# Tuning a minibinder against a Pseudoalteromonas DUF4019 protein

This site poses a mixed chemical problem. It offers greasy and aromatic side chains to pack against, but it is also studded with lysines, so a binder has to cover hydrophobic surface while accommodating positive charge.

The target is a DUF4019 domain-containing protein from an unclassified Pseudoalteromonas, and the binder has 76 residues. All structures and binding outcomes here are computed, not measured.

Target sequence: MKNTIPLLALSSLLLTACSPFNGSPEQVIDTFNSAAKAGDVKTAFSVVYDPKGRKTRKVANWSESKLQNAGKMLQKIHEQKTGNMTLNEKTCYLDAETIEAEGLPKEWGGACMYEYTLNDGSVKTIDFVYENDKWAMSFPF

Starting binder: MTKEEYAALNPEETDAAAREIAEEIIAEYSDELTDRQKRKLIRFIRDLFKGTPESLAGLDDEDLRELAVFMVVNSN

Folding the sequences together gives this model.
């Protein structure tokens, strides 16, 4: 009888591998906010719900001047709305039975609604969808 | 209007220019926007450019106009 529990301590490595990208709503909004603060349009749009990739591919081909202008728009959104927003509550539907019962699209592996108080004091809900092996968000304003 | 001309606007003139541009975008995308989204687009453009009037020049670009519409349509 051999105890292999010390080997299972490597499970923290697996958790790290599952966590670094847009693998959760929290990581998605953190990525959006960091990118918006920097004016990084390509990164910000990479986490926005765009299941056919139409806007992401369009943005990938923009000139530097166009990216800078759009980046200023994102920086203003960060300054005015999302940069210091506070999470109030969250609701998630994470299994196929619940997704079906809520009448949501069957290709969604998850759906979350996070309510925030934004920088300007308004209360808004950001929707997150799990589809195509990633979480993605709606625009938060 | 040029970027330099926009930069010279005072706050009242900036607000009027932002509203005018938002209404142009609304006219272009009227069939894609609800009445609520049209009002939201006006507020969005006015608020976003309030302190940076020179950036309104960027909204001469069709792709950036479409982007603003996309952001409003895909927001709560």
């Amino acid at each position: 009888m051999k105890n292999t529990i010390p080997l299972l301590a490597l499970s923290s490595l697996l958790l790290t591998a599952c966590s670094p990208f847009n693998g959760s709503p929290e990581q998605v909004i953190d990525t959006f906010n960091s990118a918006a603060k920097a004016g990084d349009v390509k990164t910000a749009f990479s986490v926005v719900y765009d299941p056919k990739g139409r806007k992401t591919r369009k943005v990938a081909n923009w000139s530097e001047s166009k990216l800078q202008n759009a980046g200023k728009m994102l920086q203003k959104i960060h300054e005015q709305k999302t940069g210091n927003m506070t999470l109030n509550e969250k609701t998630c539907y994470l299994d196929a039975e619940t997704i079906e019962a809520e009448g949501l699209p069957k290709e969604w592996g998850g759906a979350c609604m996070y309510e925030y108080t934004l920088n300007d004091g308004s209360v808004k809900t950001i929707d997150f969808v799990y589809e195509n092996d990633k979480w993605a968000m709606s625009f938060p304003f | 209007m040029t970027k330099e001309e926009y930069a010279a606007l005072n706050p009242e003139e900036t607000d009027a220019a932002a509203r005018e541009i938002a209404e142009e975008i609304i006219a272009e995308y009227s069939d894609e926007l609800t009445d609520r989204q049209k009002r939201k687009l006006i507020r969005f453009i006015r608020d976003l450019f309030k302190g940076t009037p020179e950036s309104l020049a960027g909204l001469d670009d069709e792709d950036l106009r479409e982007l603003a519409v996309f952001m409003v349509v895909n927001s709560n």

Each step edits the parent, meaning the best binder so far. Residues belong to the binder unless marked as the target's.

## Step 1: Asp63Leu/Leu64Val/Glu66Gln

Does this trio reduce affinity?

Prediction: Yes, sharply.

In the parent's helix 5, Asp63 and Glu66 form salt bridges to target lysines, and Leu64 rests against target Trp62. The variant has no reliable pose; losing acids and bulk together may be too much.

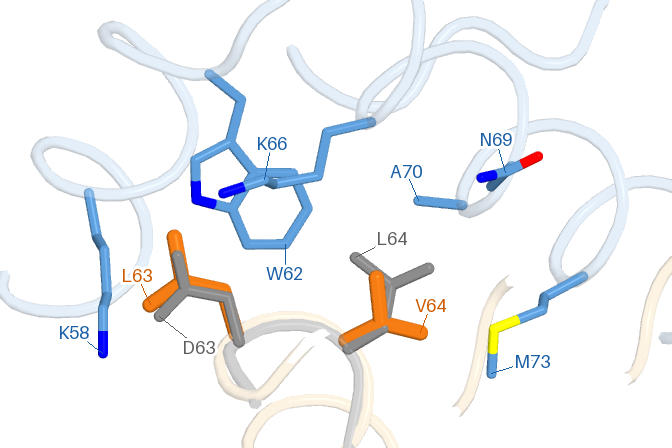
Asp63Leu/Leu64Val overlaid on the parent's pose near target Trp62 and Lys66, with old side chains gray, new ones orange and target residues blue. Dashes in these pictures mark polar contacts in a single prediction; the description keeps to bonds found in a majority of the models.

## Step 2: Leu64Ile/Phe70Val

Is this an improvement or a regression?

Prediction: A large regression.

Phe70, also in helix 5, lies against target Phe45, Val48, Lys55 and Phe139. Valine probably cannot fill that space, though isoleucine's branching could also contribute. No convincing complex emerges.

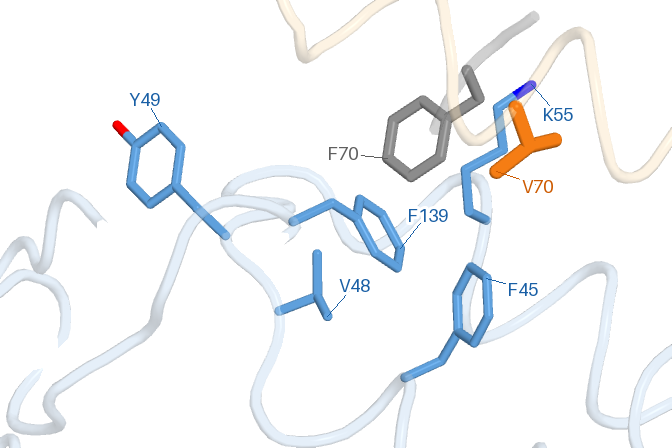
Phe70Val overlaid on the parent's pose, by target Phe45 and Phe139.

## Step 3: Ala68Lys/Asn76Asp

Is binding enhanced?

Prediction: No, greatly diminished.

Ala68 grazes target Met73, and terminal Asn76 hydrogen-bonds to the backbone of target Thr125. Docking becomes uncertain, perhaps because lysine approaches a greasy residue or aspartate approaches target Asp127.

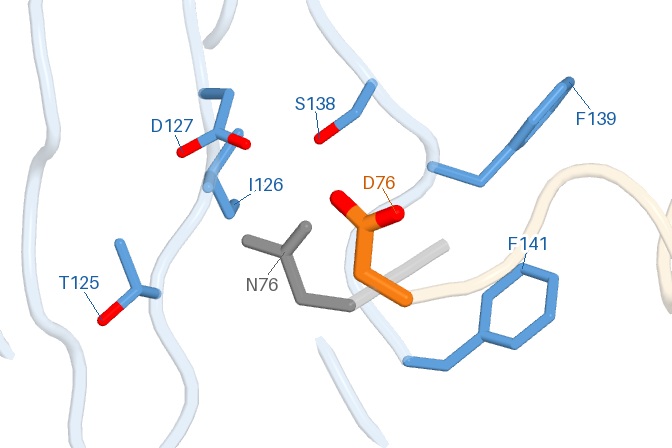
Asn76Asp overlaid on the parent's pose, by target Thr125 and Asp127.

## Step 4: Lys40Val/Phe49Ile/Phe70Val

Good idea or bad idea for binding?

Prediction: Bad idea; binding drops steeply.

In helix 3, Lys40 grips target Phe141 through packing and a backbone hydrogen bond, while Phe49 brushes target Met73. Valine's side chain cannot make that bond, and position 70 shrinks again. The pose is unresolved.

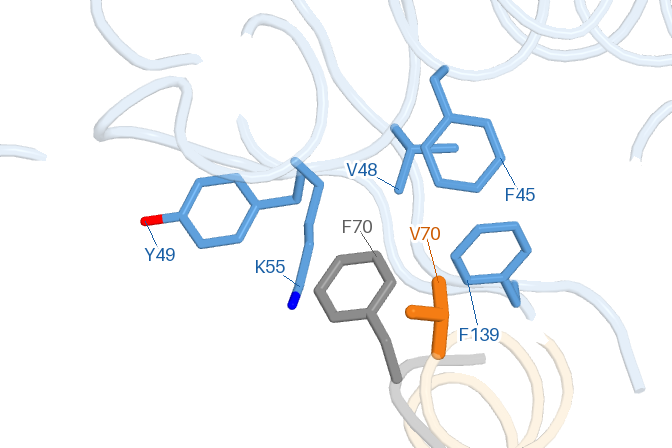
Phe70Val overlaid on the parent's pose, near target Val48 and Phe139.

## Step 5: Leu59Phe/Asn76Arg

Does this pair leave binding unchanged?

Prediction: No, binding rises substantially.

Arg76 trades asparagine's backbone hydrogen bond for a salt bridge with target Asp127, still leaning on target Thr125. In helix 4, position 59 goes from no steady contact to grazing target Met73. The charge pair is a plausible explanation, but both edits carry forward.

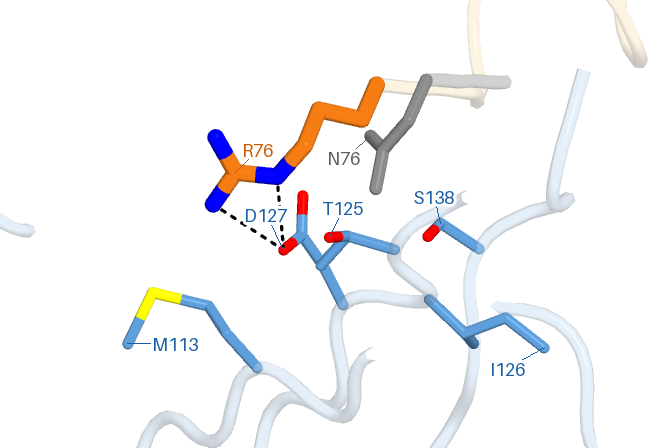
Asn76Arg beside target Thr125 and Asp127.

## Step 6: Ser55Asp/Val72Ile

Is this worth synthesizing for tighter binding?

Prediction: No, it probably binds far worse.

Neither Ser55 in helix 4 nor Val72 in helix 5 steadily touches the target, yet the variant finds no dependable pose. The contacts do not explain why.

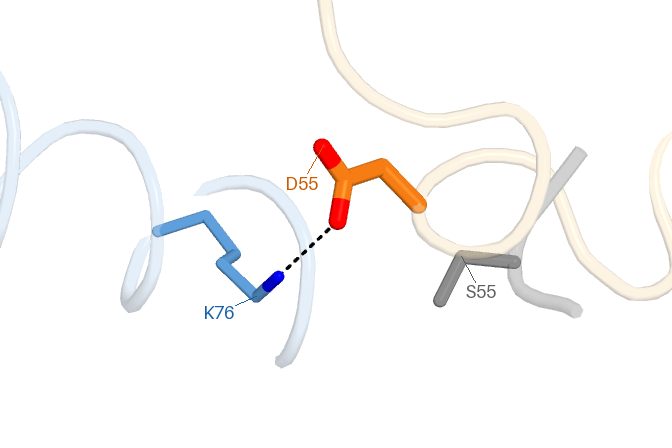
Ser55Asp near target Lys76.

## Step 7: Phe59Leu/Leu67Gln/Arg76Asn

Do these edits reduce affinity?

Prediction: Yes, considerably.

This undoes step 5, replacing the salt bridge to target Asp127 with hydrogen bonds. Gln67 keeps leucine's contacts with target Phe45 and Trp62, but a polar amide presumably suits those rings less well.

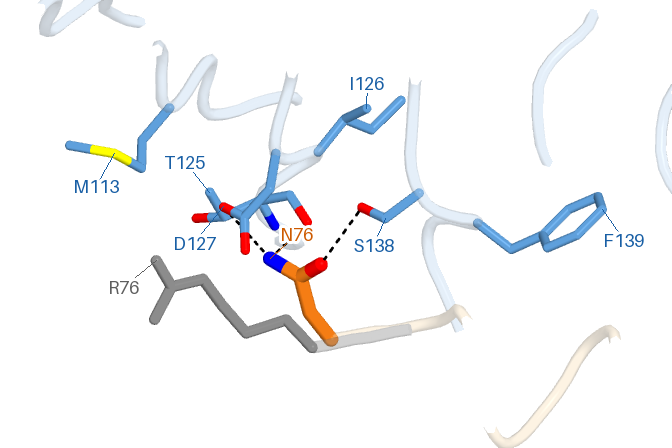
Arg76Asn near target Asp127, Ser138 and Phe139.

## Step 8: Leu48Met/Phe59Ala

Improvement or regression?

Prediction: A major regression.

In helix 3, Met48 retains target Met73 and Lys76 but loses leucine's packing against target Ile77 and its backbone bond to target Gln80. Ala59 no longer reaches target Met73. New polar contacts nearby apparently cannot compensate.

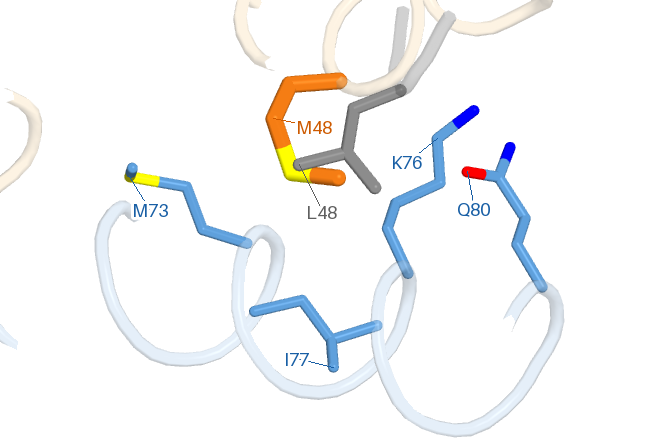
Leu48Met among target Met73, Lys76, Ile77 and Gln80.

## Step 9: Phe59Tyr/Asp63Leu/Ser75Asn

Does this variant enhance binding?

Prediction: No, it falls a long way.

Leu63 cannot keep the salt bridge to target Lys66. Tyr59 adds a hydroxyl near target Met73, and Asn75 enlarges a tail residue nestled against target Phe139 and Phe141. With no trustworthy pose, blame is hard to assign.

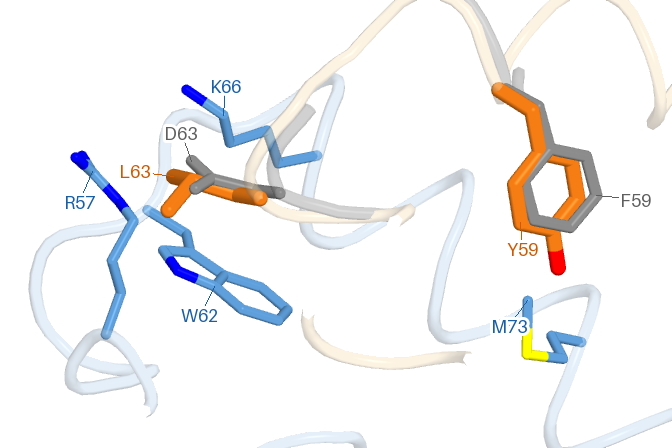
Asp63Leu and Phe59Tyr overlaid on the parent's pose, near target Lys66 and Met73.

## Step 10: Asp63Trp/Leu64Ser

Good or bad for binding?

Prediction: Very bad.

Tryptophan removes the acid facing target Lys66, while serine strips away the bulk covering target Asn69, Ala70 and Met73. Either could explain why the model cannot place this variant confidently.

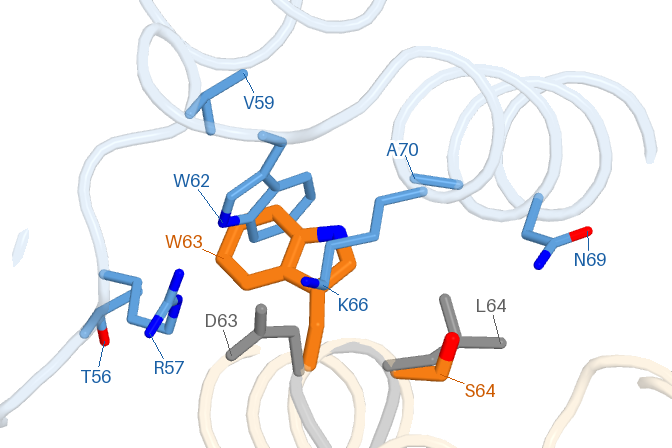
Asp63Trp/Leu64Ser overlaid on the parent's pose, by target Trp62, Lys66 and Asn69.

## Step 11: Glu32Gln/Glu66Lys/Val73Glu

Does binding stay the same?

Prediction: No, it drops heavily.

Glu66 lies against target Lys55; Glu32 and Val73 make no steady target contact. Charge repulsion is a tempting explanation, but Val73Glu could instead disturb the binder's own helix 5. No clear pose settles the matter.

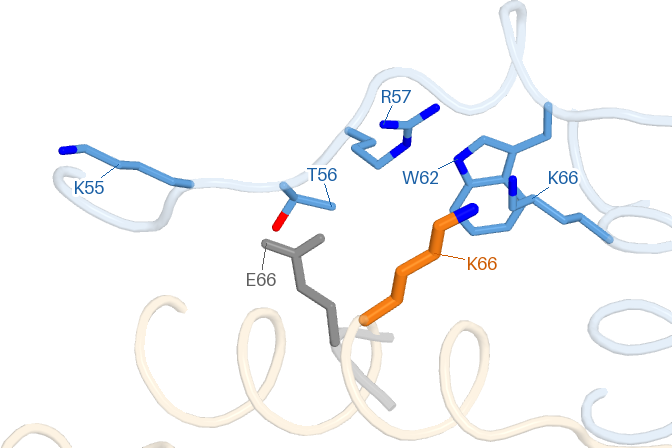
Glu66Lys overlaid on the parent's pose, near target Lys55.

## Step 12: Gly58Ser/Leu67Val/Val69Ala

Is this one worth making?

Prediction: No, expect much weaker binding.

The binder shifts. Val67 loses leucine's contact with target Phe45 and sits against target Trp62, Lys66 and Ala70, suggesting it is too short. Ser58 loses glycine's faint touch on target Asn69, and position 69 stays out of contact.

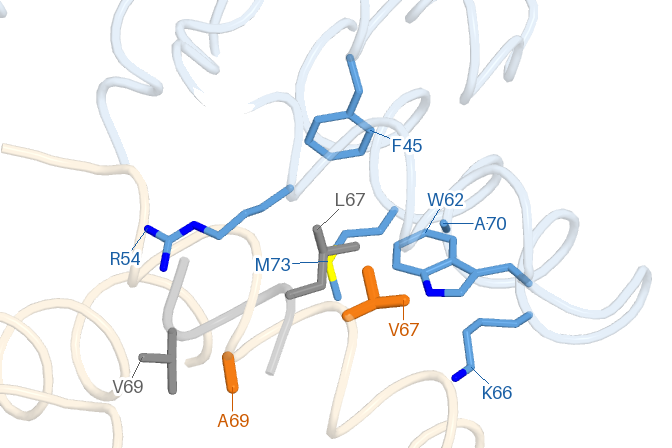
Leu67Val and Val69Ala, with target Phe45, Trp62 and Ala70.

## Step 13: Thr52Ile/Gly58Met/Leu64Phe

Does this combination reduce affinity?

Prediction: No, affinity seems to increase.

Phe64 gives up target Met73 but adds target Trp62 and Lys66, keeping target Asn69 and Ala70. Met58 now packs against that asparagine too. Ile52, in a loop, still touches target Lys76 without threonine's hydrogen bond. Fuller coverage of this helical surface probably helps, and all three edits enter the parent.

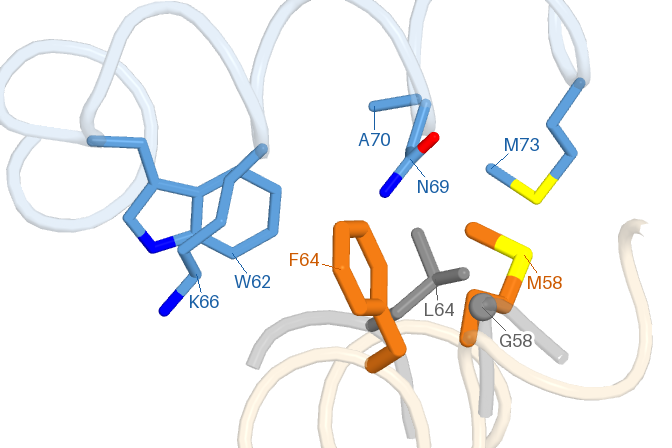
Leu64Phe and Gly58Met against target Trp62, Lys66 and Asn69.

## Step 14: Ser55Asp/Phe64Leu/Val72Ile

Is this a step forward or back?

Prediction: A long way back.

Asp55 gains a salt bridge to target Lys76, and Ile72 stays out of contact. However, Leu64 releases target Trp62 and Lys66, and Lys40 lets go of target Phe141. Those losses may outweigh the new bridge.

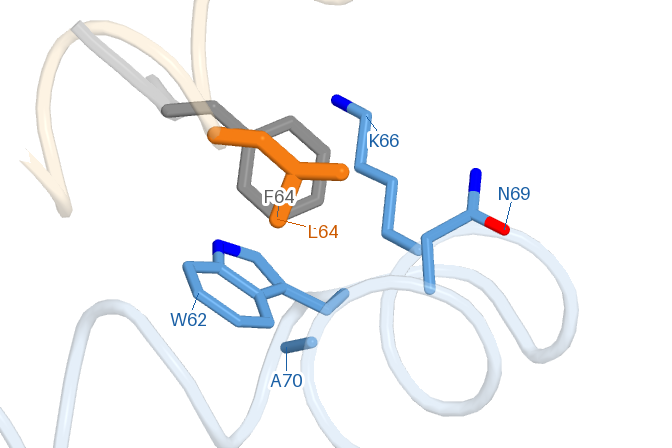
Phe64Leu beside target Trp62, Lys66, Asn69 and Ala70.

## Step 15: Lys40Arg/Glu66Arg

Do the arginines enhance binding?

Prediction: No, it is essentially unaltered.

Arg40 preserves lysine's hold on target Phe141. Arg66 abandons the salt bridges to target Lys55 and Lys58, so these look dispensable here, and charge reversal alone is a doubtful explanation for step 11. The parent stays.

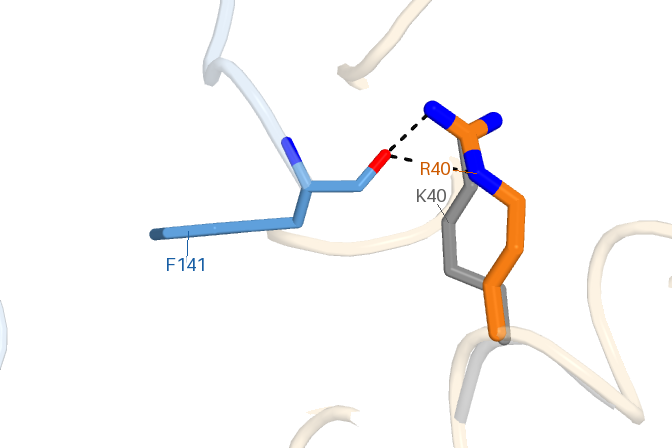
Lys40Arg against target Phe141.

## Step 16: Phe44Met/Ile52Thr/Ser55Asp

A good move for binding, or a bad one?

Prediction: A good one; affinity rises.

Asp55 forms salt bridges with target Lys72 and Lys76, and Thr52 restores its hydrogen bond to the latter. In helix 3, Met44 keeps phenylalanine's contact with target Phe141, which Leu48 now reaches too. Better pairing with the lysines may be responsible, although Ser55Asp also appeared in losing variants. All three edits are kept.

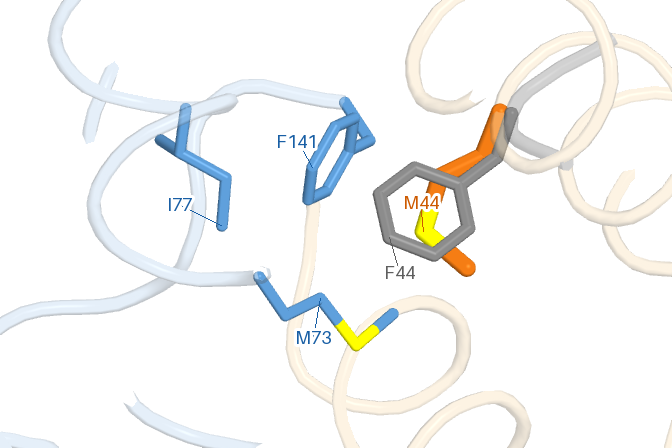
Phe44Met near target Met73, Ile77 and Phe141.

## Step 17: Leu48Glu/Phe49Tyr/Glu66Tyr

Is binding unaffected?

Prediction: No, it declines sharply.

Glu48 gains a salt bridge to target Lys81 but surrenders packing against target Met73, Lys76, Ile77 and Phe141, likely a poor trade. Tyr49 moves from target Lys76 to Met73, and Tyr66 replaces salt bridges with packing against target Lys58.

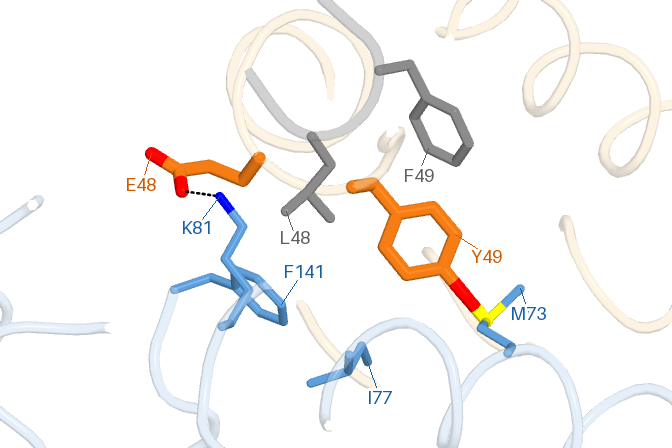
Leu48Glu/Phe49Tyr with the old binder overlaid on the new pose, near target Met73, Lys81 and Phe141.

## Step 18: Ile21Val/Val72Ile

Would this be worth synthesizing?

Prediction: Probably not; binding looks unchanged.

Ile72 newly touches target Phe141, while position 21 in helix 2 remains away from the interface. The added contact brings no evident gain, and the parent stays.

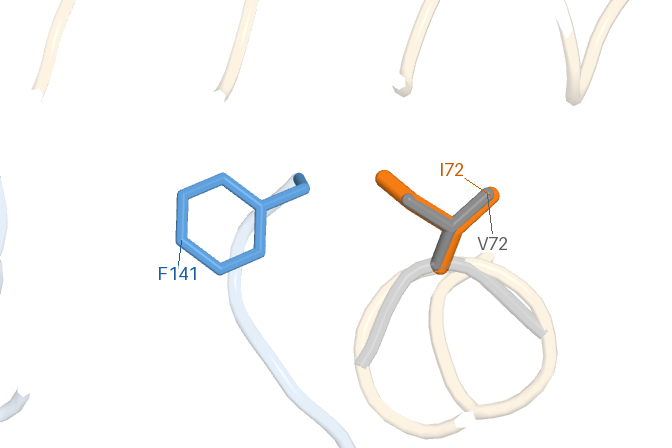
Val72Ile beside target Phe141.

## The best design

The step 16 variant is best overall, predicted to bind far better than the start, with a confidently modeled interface. Its net edits are Phe44Met/Ser55Asp/Gly58Met/Leu59Phe/Leu64Phe/Asn76Arg.

Final binder: MTKEEYAALNPEETDAAAREIAEEIIAEYSDELTDRQKRKLIRMIRDLFKGTPEDLAMFDDEDFRELAVFMVVNSR

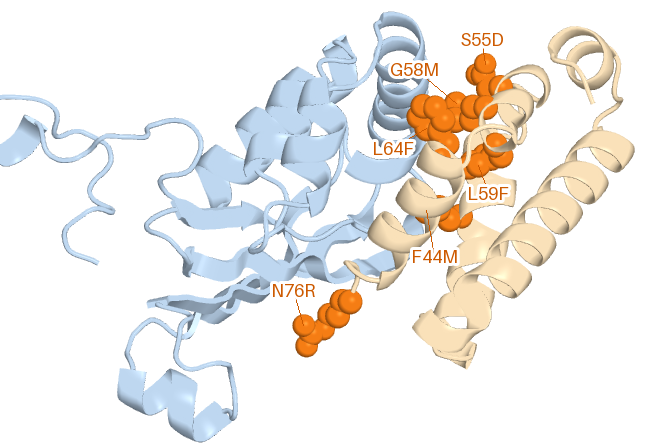
The final complex, with the target pale blue, the binder pale orange and side chains that differ from the start as orange spheres.

## What this target wants

Because edits came in groups, individual preferences are inferences. The predictions favor substantial hydrophobic side chains at the center: Leu48 and Met71 over target Met73, Ile77 and Phe141; Leu67 against target Phe45; Phe70 against target Val48 and Phe139; and Phe64 beside target Trp62, with Met58 covering target Asn69.

Around these, they favor complementary polar groups: Asp55 facing target Lys72 and Lys76, Thr52 bonding to target Lys76, Asp63 facing target Lys66, and Arg76 paired with target Asp127. Position 40 accepts lysine or arginine to hold target Phe141, while Glu66 appears negotiable.

The models argue against shrinking positions 64, 67 or 70, putting polar groups at 48 or 67, and removing the acid at 63. Above all, avoid buying a salt bridge at the expense of hydrophobic packing.